The target is the ribonuclease VapC from Methylobacterium.

Target sequence: MFVDTSALVAILTAGAERPTLLSRLDGAVDPLTSGLAVFETAVAVARKTAMSVADAEAQVAEFIRVVGLRIVPVAEAETALALAAHARYGKGRHPARLNLGDCFAYACARMHGVPLLYVGDDFSQTDIRSALG

Starting binder, a nanobody numbered sequentially along its chain: EVQLQASGGGLVQAGGSLRLSCAASRSLSGFIIMGWYRQAPGKQRELVASIRNSGATYYPDSVKGRFAISRDNAENTVYLQMNSLKPEDTAVYYCNTFESPDRSFWGQGTQVTVSS

In silico complex, binder last:
């Protein structure tokens, strides 16, 4: 599975979906994320908990190690897929309203042929498979 | 409220072994991820082992192959078996759960001192 920022934030800030997300990650083999998802997660955690960016980064890094998340590269191929996702599902173009981070999470999941772990309604109106079923 | 009590520390010679215990005040079944941490004087607290409810474990390179984490849900206890101990393993050892929203709650740890 590819773990989206929305899932990471829900876990690290004790969102309502945290127990379900942790249970699903407990069974995961080779779970993935990206540097962009890590960046967005650290910024969101720092904002929501009023901690420093450095402290938020440390908490995100610890979680990555504990779960065994593999950070995959985001390069030209992922960018092409993210642009295709924006054209089809992007904010202002589709009810899914995928933003920049969503488009890259979609692209990374598609590139690796894996389902996406996420919370919220953004991806549910797309063709991406949910890791929650 | 959940209380985690680490115990089993002591003085040991280099090359020796110790087994630490972390007793929980409530059932471990609610804790998907449990971890052992250590803090040496003047250093940041660091993760040294974690175990998921599935049995999957993680170890940093500094202890991999020497430390083994296990959990016994029937006894509500998490263990850390430490083998081939080195003076650099000297620290206060703590257990915690990743599910705790307040990651600043650590309780008392157990001192491990490894003499040369």
């Amino acid at each position: 599975m590819f773990v989206d920022t929305s899932a990471l934030v829900a876990i690290l800030t004790a969102g309502a979906e945290r127990p379900t997300l942790l249970s699903r990650l407990d069974g995961a083999v080779d779970p993935l994320t990206s540097g962009l998802a890590v960046f967005e997660t650290a910024v969101a955690v720092a904002r929501k908990t009023a901690m420093s960016v450095a402290d938020a980064e440390a908490q995100v890094a610890e979680f990555i190690r504990v779960v065994g998340l593999r950070i995959v590269p985001v390069a030209e191929a992922e960018t092409a897929l993210a642009l295709a996702a924006h054209a089809r599902y992007g904010k202002g173009r589709h009810p899914a309203r995928l933003n920049l981070g969503d488009c890259f999470a979609y692209a990374c999941a598609r590139m690796h042929g894996v389902p996406l772990l996420y919370v919220g309604d953004d991806f549910s109106q797309t063709d991406i498979r949910s890791a929650l079923g | 409220e959940v209380q985690l009590q680490a115990s089993g520390g002591g003085l040991v010679q280099a090359g020796g072994s110790l087994r630490l215990s972390c007793a929980a005040s409530r059932s471990l079944s609610g804790f998907i991820i449990m971890g052992w941490y250590r803090q040496a004087p003047g250093k940041q607290r660091e993760l040294v082992a974690s175990i998921r409810n599935s049995g999957a474990t993680y170890y940093p390179d500094s202890v991999k192959g020497r430390f083994a984490i296990s959990r016994d849900n029937a006894e509500n206890t998490v263990y850390l078996q430490m083998n081939s101990l080195k003076p650099e393993d000297t620290a206060v050892y703590y257990c915690n759960t990743f599910e705790s929203p307040d990651r600043s709650f650590w309780g008392q740890g157990t001192q491990v001192t490894v003499s040369s």

All structures and effects described here are computed predictions, and no binding was measured.

Ser50→Val, in the binder's CDR2, is predicted to be severely damaging. Ser50 rests against the target's Val66, whereas the variant cannot be placed on the target with confidence. Although valine might seem to suit a hydrophobic neighbor, the site may need serine's small size or its hydroxyl. The starting design remains the baseline, the best design so far.

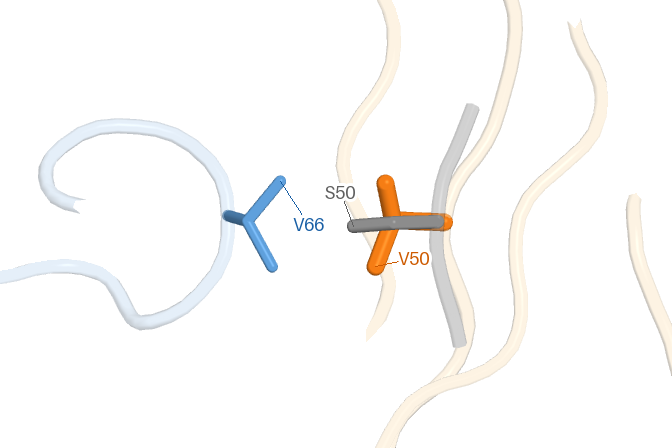
Ser50→Val beside the target's Val66, with the old side chain gray, the new one orange and target residues blue. In every panel, a dashed line is a polar contact in that particular model; the text follows the consensus of the predictions, so the two can differ.

Arg52→Asn, also in CDR2, is predicted to destabilize the complex greatly. Arg52 lies against the target's Asp26 and hydrogen-bonds to the backbone of Leu25 and Val67. The variant has no reliable binding mode, perhaps because asparagine is too short to bridge these two helical segments.

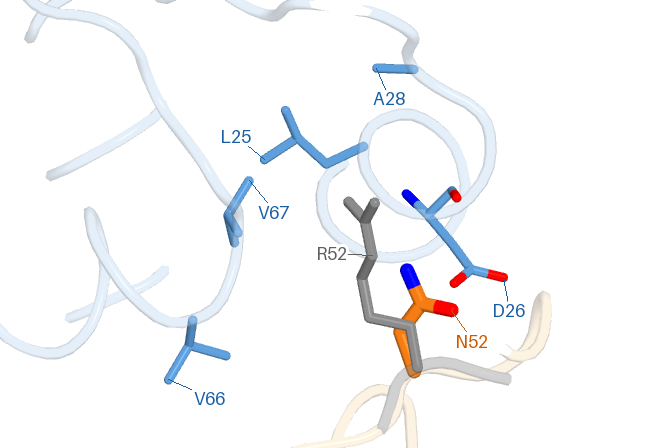
Arg52→Asn with target residues Leu25, Asp26, Ala28, Val66 and Val67.

Pro101→Val, in CDR3, is predicted to be advantageous. Proline contacts the target's Ala14; valine instead meets Met51 and Gln59 and forms a backbone-to-backbone hydrogen bond with Leu12. The binder's Glu99 also gains side-chain contact with Arg18. Replacing proline frees a backbone NH and relaxes the loop's geometry, either of which could allow the new bond. This variant becomes the baseline.

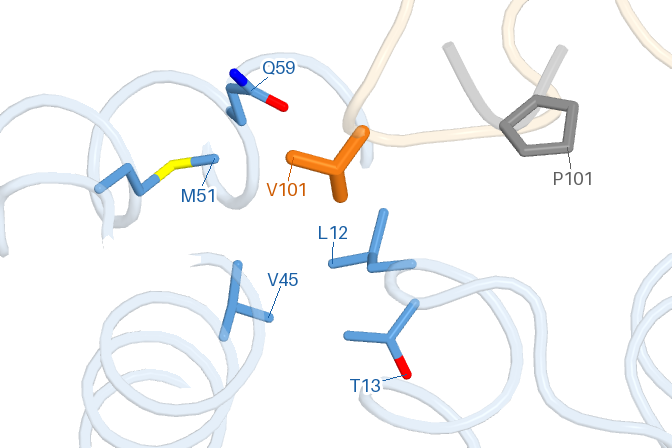
Pro101→Val with target residues Leu12, Thr13, Val45, Met51 and Gln59.

Combining Ser54→Asn in CDR2 with Phe98→Lys and Ser100→Glu in CDR3 gives a far poorer predicted binder. In the baseline, Ser54 hydrogen-bonds to the target's Asp26, Phe98 lies against Glu62 and Val66, and Ser100 grazes Leu12 and Arg18. No dependable complex emerges for the variant. Placing a charge near Val66 or disturbing the Asp26 bonds could be responsible, but the mutations cannot be judged separately.

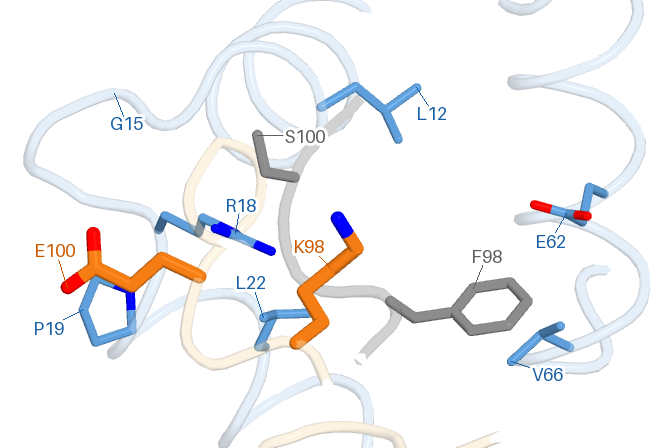
Phe98→Lys and Ser100→Glu with target residues including Leu12, Arg18, Glu62 and Val66.

Arg52→Tyr is predicted to be highly damaging. In this baseline, arginine touches the target's Val67 and hydrogen-bonds to its backbone; with tyrosine, the binder's placement becomes uncertain. A rigid ring bearing a hydroxyl is apparently no substitute for a flexible chain ending in several hydrogen-bond donors.

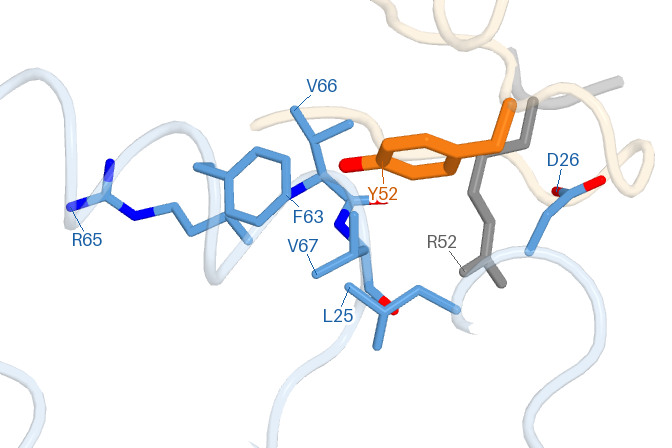
Arg52→Tyr with target residues including Leu25, Asp26, Val66 and Val67.

Ala56→Ile, in CDR2, is predicted to be tolerated, with no clear gain. Alanine makes no consistent contact, and isoleucine only brushes the target's Asp26, Gly27 and Ala28. Elsewhere, the binder's Tyr37 gains a hydrogen bond to Glu62, Leu47 meets Val66, and Ser50 bonds to the Val66 backbone. These additions bring no evident benefit, and the baseline keeps alanine.

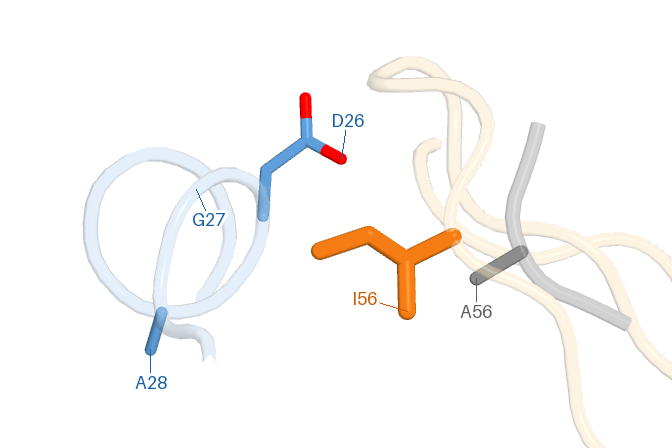
Ala56→Ile with target residues Asp26, Gly27 and Ala28.

With Arg52→Ile, the complex is predicted to be strongly destabilized. Arginine's contact and backbone hydrogen bond with the target's Val67 give way to an unresolved binding mode. Isoleucine's side chain cannot donate a hydrogen bond, and hydrophobicity alone seems insufficient here.

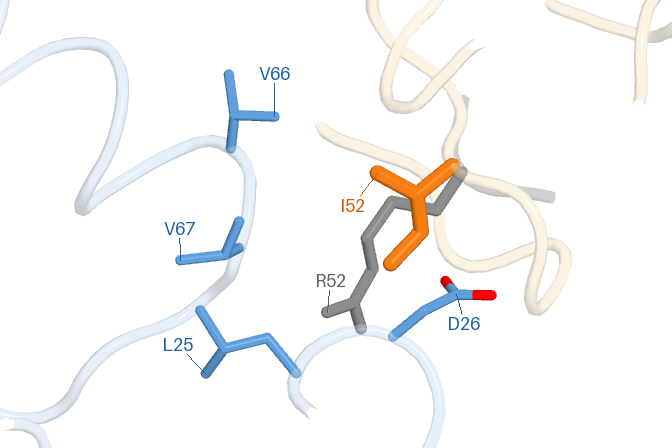
Arg52→Ile with target residues Leu25, Asp26, Val66 and Val67.

Ile32→Phe in CDR1, together with Asp102→Pro and Arg103→Asn in CDR3, yields a better predicted binder. Phe32 retains isoleucine's contacts with the target's Leu22 and Asp26 and extends to Leu25 and Val67, plausibly filling the hydrophobic surface between helices more completely. Positions 102 and 103 had no stable partners in the baseline. Now Pro102 touches Met51, while Asn103 hydrogen-bonds to Glu62 and, through its backbone, to Gln59.

In the binder's framework, Tyr37 gains a hydrogen bond to Glu62 and Leu47 settles against Arg65 and Val66, although Glu99 in CDR3 loses its side-chain contact with Arg18. No single mutation can be given the credit, and all three enter the baseline.

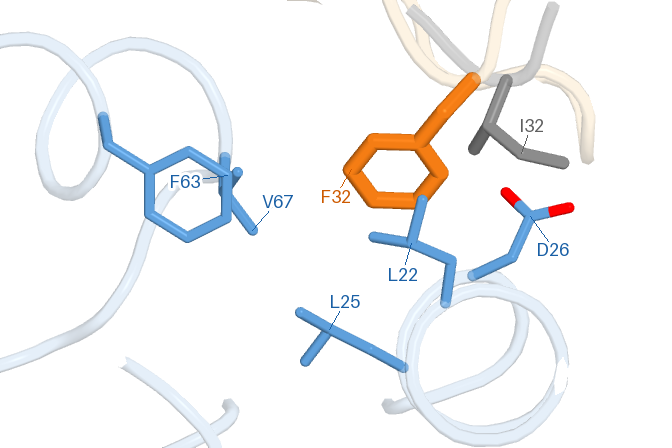
Ile32→Phe with target residues Leu22, Leu25, Asp26, Phe63 and Val67.

Arg52→Phe is predicted to be damaging. Arginine now hydrogen-bonds to the target backbone at Leu25, Asp26, Ala28 and Val67. Phenylalanine lies against Leu25, Asp26 and Val67 but supplies none of those bonds. The binder's Phe32 loses these same neighbors and shifts toward Pro19, suggesting that the two rings compete for one surface. A new backbone bond from Phe98 to the target's Arg18 does not compensate.

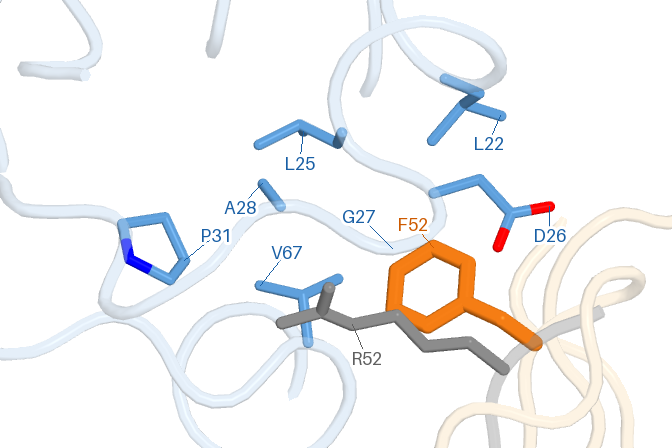
Arg52→Phe with target residues including Leu25, Asp26, Ala28 and Val67.

Ile33→Val, in CDR1, is predicted to stabilize the complex and is carried into the baseline. Isoleucine touches the target's Val66 and Val67, and valine only Val66, so the contacts do not explain the gain. The smaller side chain may fit more easily beside Phe32, which also reaches Val67.

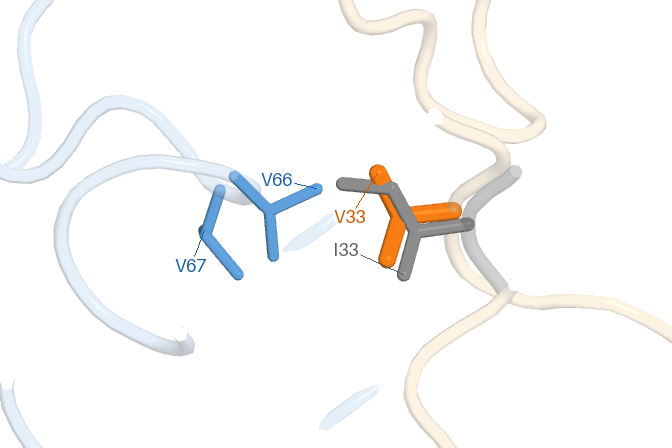
Ile33→Val with target residues Val66 and Val67.

Ala56→Ile, applied to this baseline, is predicted to be advantageous and is retained. Alanine again has no lasting partner, but isoleucine now rests against the target's Gly27, where the absence of a side chain leaves the backbone accessible. The mutation was neutral earlier, so its value appears to depend on the intervening changes, which may position CDR2 slightly differently.

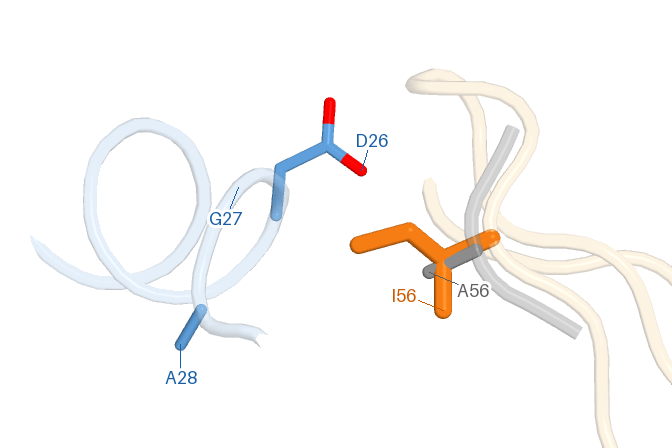
Ala56→Ile with target residues Asp26, Gly27 and Ala28.

Ser100→Asp produces a poorer predicted binder. Serine lightly touches the target's Ile11, Leu12, Ala14 and Arg18, whereas aspartate holds no persistent contact. The binder's adjacent Val101 loses its backbone bond to Leu12 and its contacts with Val45 and Met51. A carboxylate may be unwelcome beside this largely nonpolar surface, drawing the loop away despite the nearby arginine.

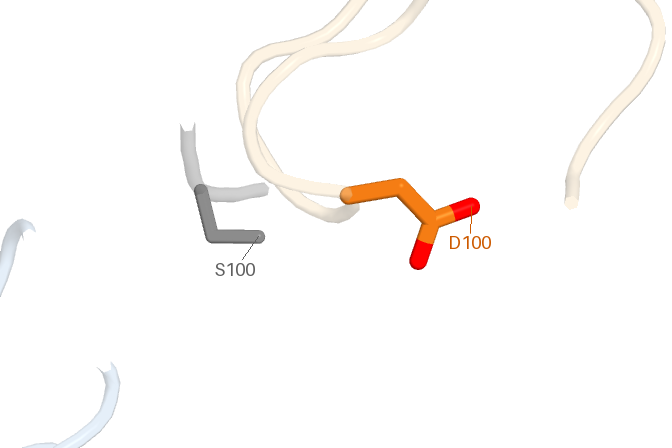
Ser100→Asp, with no target residue close enough to be drawn.

Glu99→Asp is predicted to be tolerated, leaving the design about level with the baseline. Both residues hydrogen-bond through their backbone to the target's Arg18, and aspartate adds a salt bridge to it. The ion pair may be worth little because both charges are already well solvated by water. Glutamate stays.

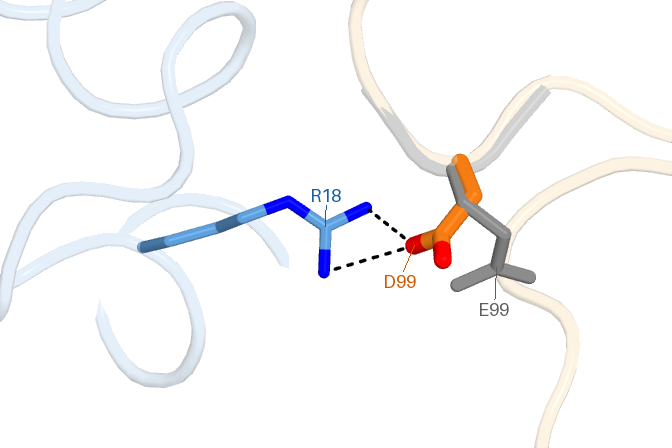
Glu99→Asp with the target's Arg18.

Phe98→Ile, Val101→Asn and Pro102→Asn are together predicted to destabilize the complex. Phe98 spans the target's Leu12, Glu62, Phe63 and Val66, while isoleucine merely skims Val66. Asn101 keeps neither valine's backbone bond to Leu12 nor its contacts with Leu12, Val45, Met51 and Gln59, and Asn102 loses proline's light touch on Met51 and Gln59. The binder's Asn103 also gives up its bonds to Gln59 and Glu62. Much of CDR3 thus disengages, probably through lost hydrophobic contact, though each mutation's share is unknown.

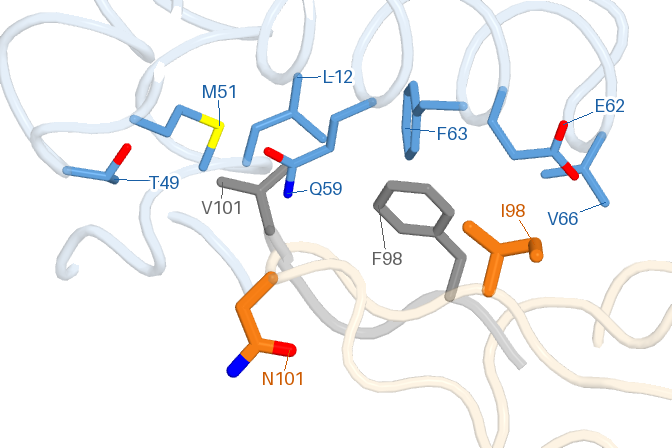
Phe98→Ile and Val101→Asn with target residues including Leu12, Met51, Gln59, Phe63 and Val66.

The CDR1 combination of Leu28→Ile, Phe32→Lys and Val33→Ala is predicted to be severely damaging. Position 28 has no regular contact with either side chain. Lys32 keeps the target's Leu22 but loses Leu25, Asp26 and Val67, and Ala33 scarcely reaches Val66. In CDR2, Ser54 loses a hydrogen bond to Asp26 and Ile56 leaves Gly27, although Arg52 gains contact with Val67 and Tyr58 with Arg65. Reduced cover of the hydrophobic surface is a likely cause.

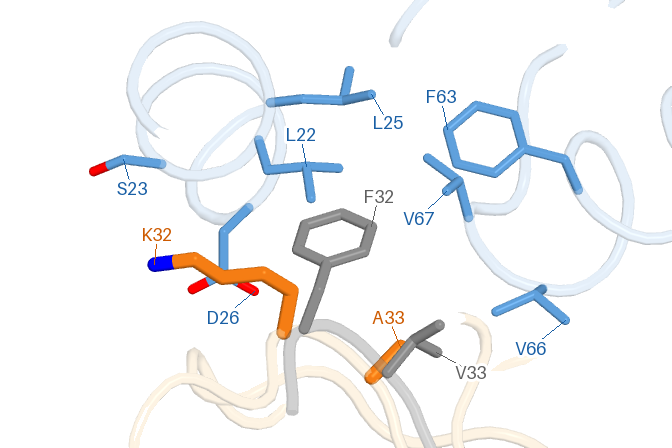
Phe32→Lys and Val33→Ala with target residues including Leu22, Leu25, Asp26, Val66 and Val67.

Phe32→Tyr makes a poorer predicted binder. Tyrosine preserves the contacts with the target's Leu22, Leu25, Asp26 and Val67 and even adds a hydrogen bond to the Leu25 backbone, so no lost contact accounts for the result. Burying the hydroxyl may cost more than its bond returns, or it may crowd the binder's Arg52, which bonds to the same backbone.

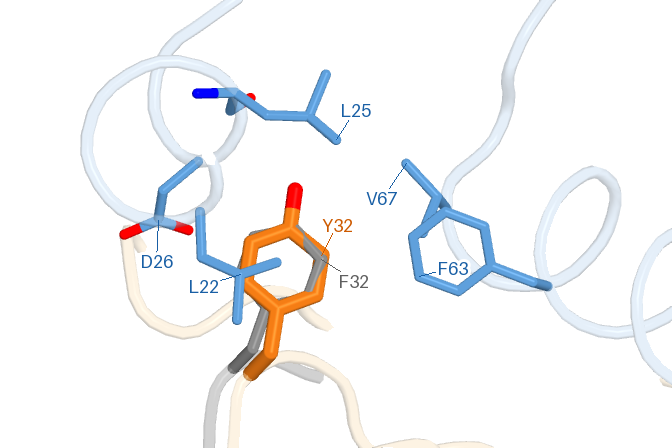
Phe32→Tyr with target residues Leu22, Leu25, Asp26, Phe63 and Val67.

Val33→Ala alone is predicted to be damaging, though less so than the CDR1 combination containing it. Valine's contact with the target's Val66 becomes marginal. In CDR3, Phe98 leaves Glu62, and Val101 loses both Val45 and its backbone bond to Leu12; Tyr58 in CDR2 gains contact with Arg65. Since valine also outperforms isoleucine, this position seems to require an intermediate size.

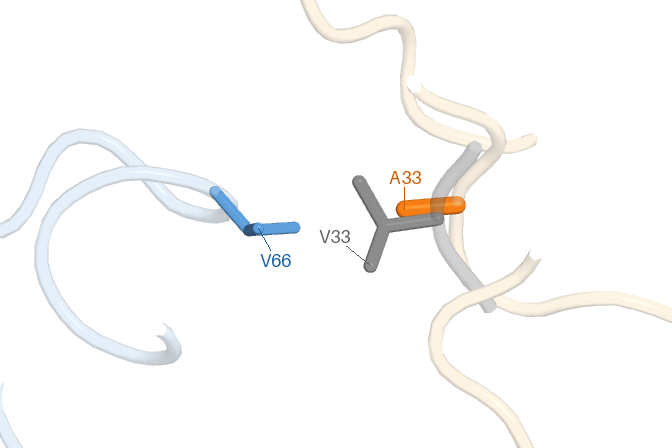
Val33→Ala with the target's Val66.

The best design carries Ile32→Phe, Ile33→Val, Ala56→Ile, Pro101→Val, Asp102→Pro and Arg103→Asn. It is a far better predicted binder than the starting nanobody, and its interface is modelled with confidence.

Final sequence: EVQLQASGGGLVQAGGSLRLSCAASRSLSGFFVMGWYRQAPGKQRELVASIRNSGITYYPDSVKGRFAISRDNAENTVYLQMNSLKPEDTAVYYCNTFESVPNSFWGQGTQVTVSS

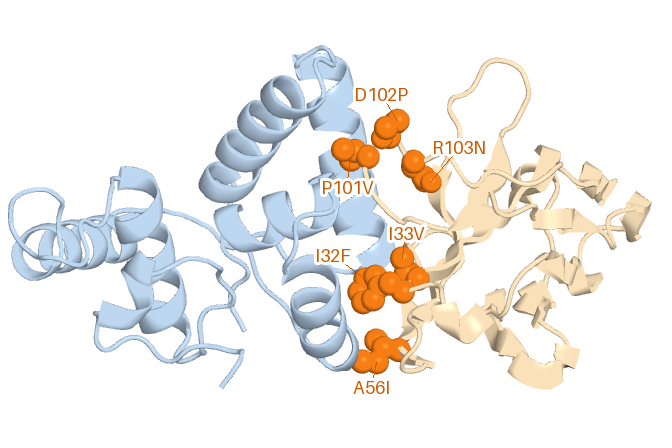
The final complex, with the target pale blue, the binder pale orange and the side chains that differ from the start as orange spheres.

The predictions favor a binder that covers the target's hydrophobic helical surface with closely fitted side chains and hydrogen-bonds to the backbone alongside it. Phenylalanine at binder position 32 lies over Leu22, Leu25 and Val67, and valine at 33 fits against Val66. Phenylalanine at 98, replaced only in combinations, covers Leu12, Phe63 and Val66. Valine at 101 reaches Val45 and Met51 while its backbone pairs with Leu12, and isoleucine at 56 helps at Gly27 once the other changes are in place.

Among the binder's polar residues, Arg52 is preferred to every replacement tried, probably because it bonds to the target backbone at both Leu25–Ala28 and Val67. Small, polar Ser50 bonds to the Val66 backbone, Asn53 and Ser54 hold Asp26, and Tyr37 and Asn103 engage Glu62.

The predictions argue against replacing Arg52, and against valine at 50, tyrosine at 32, alanine at 33 and aspartate at 100. Combinations that put charged or polar side chains at 32, 98 or 101 also fare poorly. An added hydrogen bond or salt bridge, as with Tyr32 or Asp99, does not by itself improve predicted binding.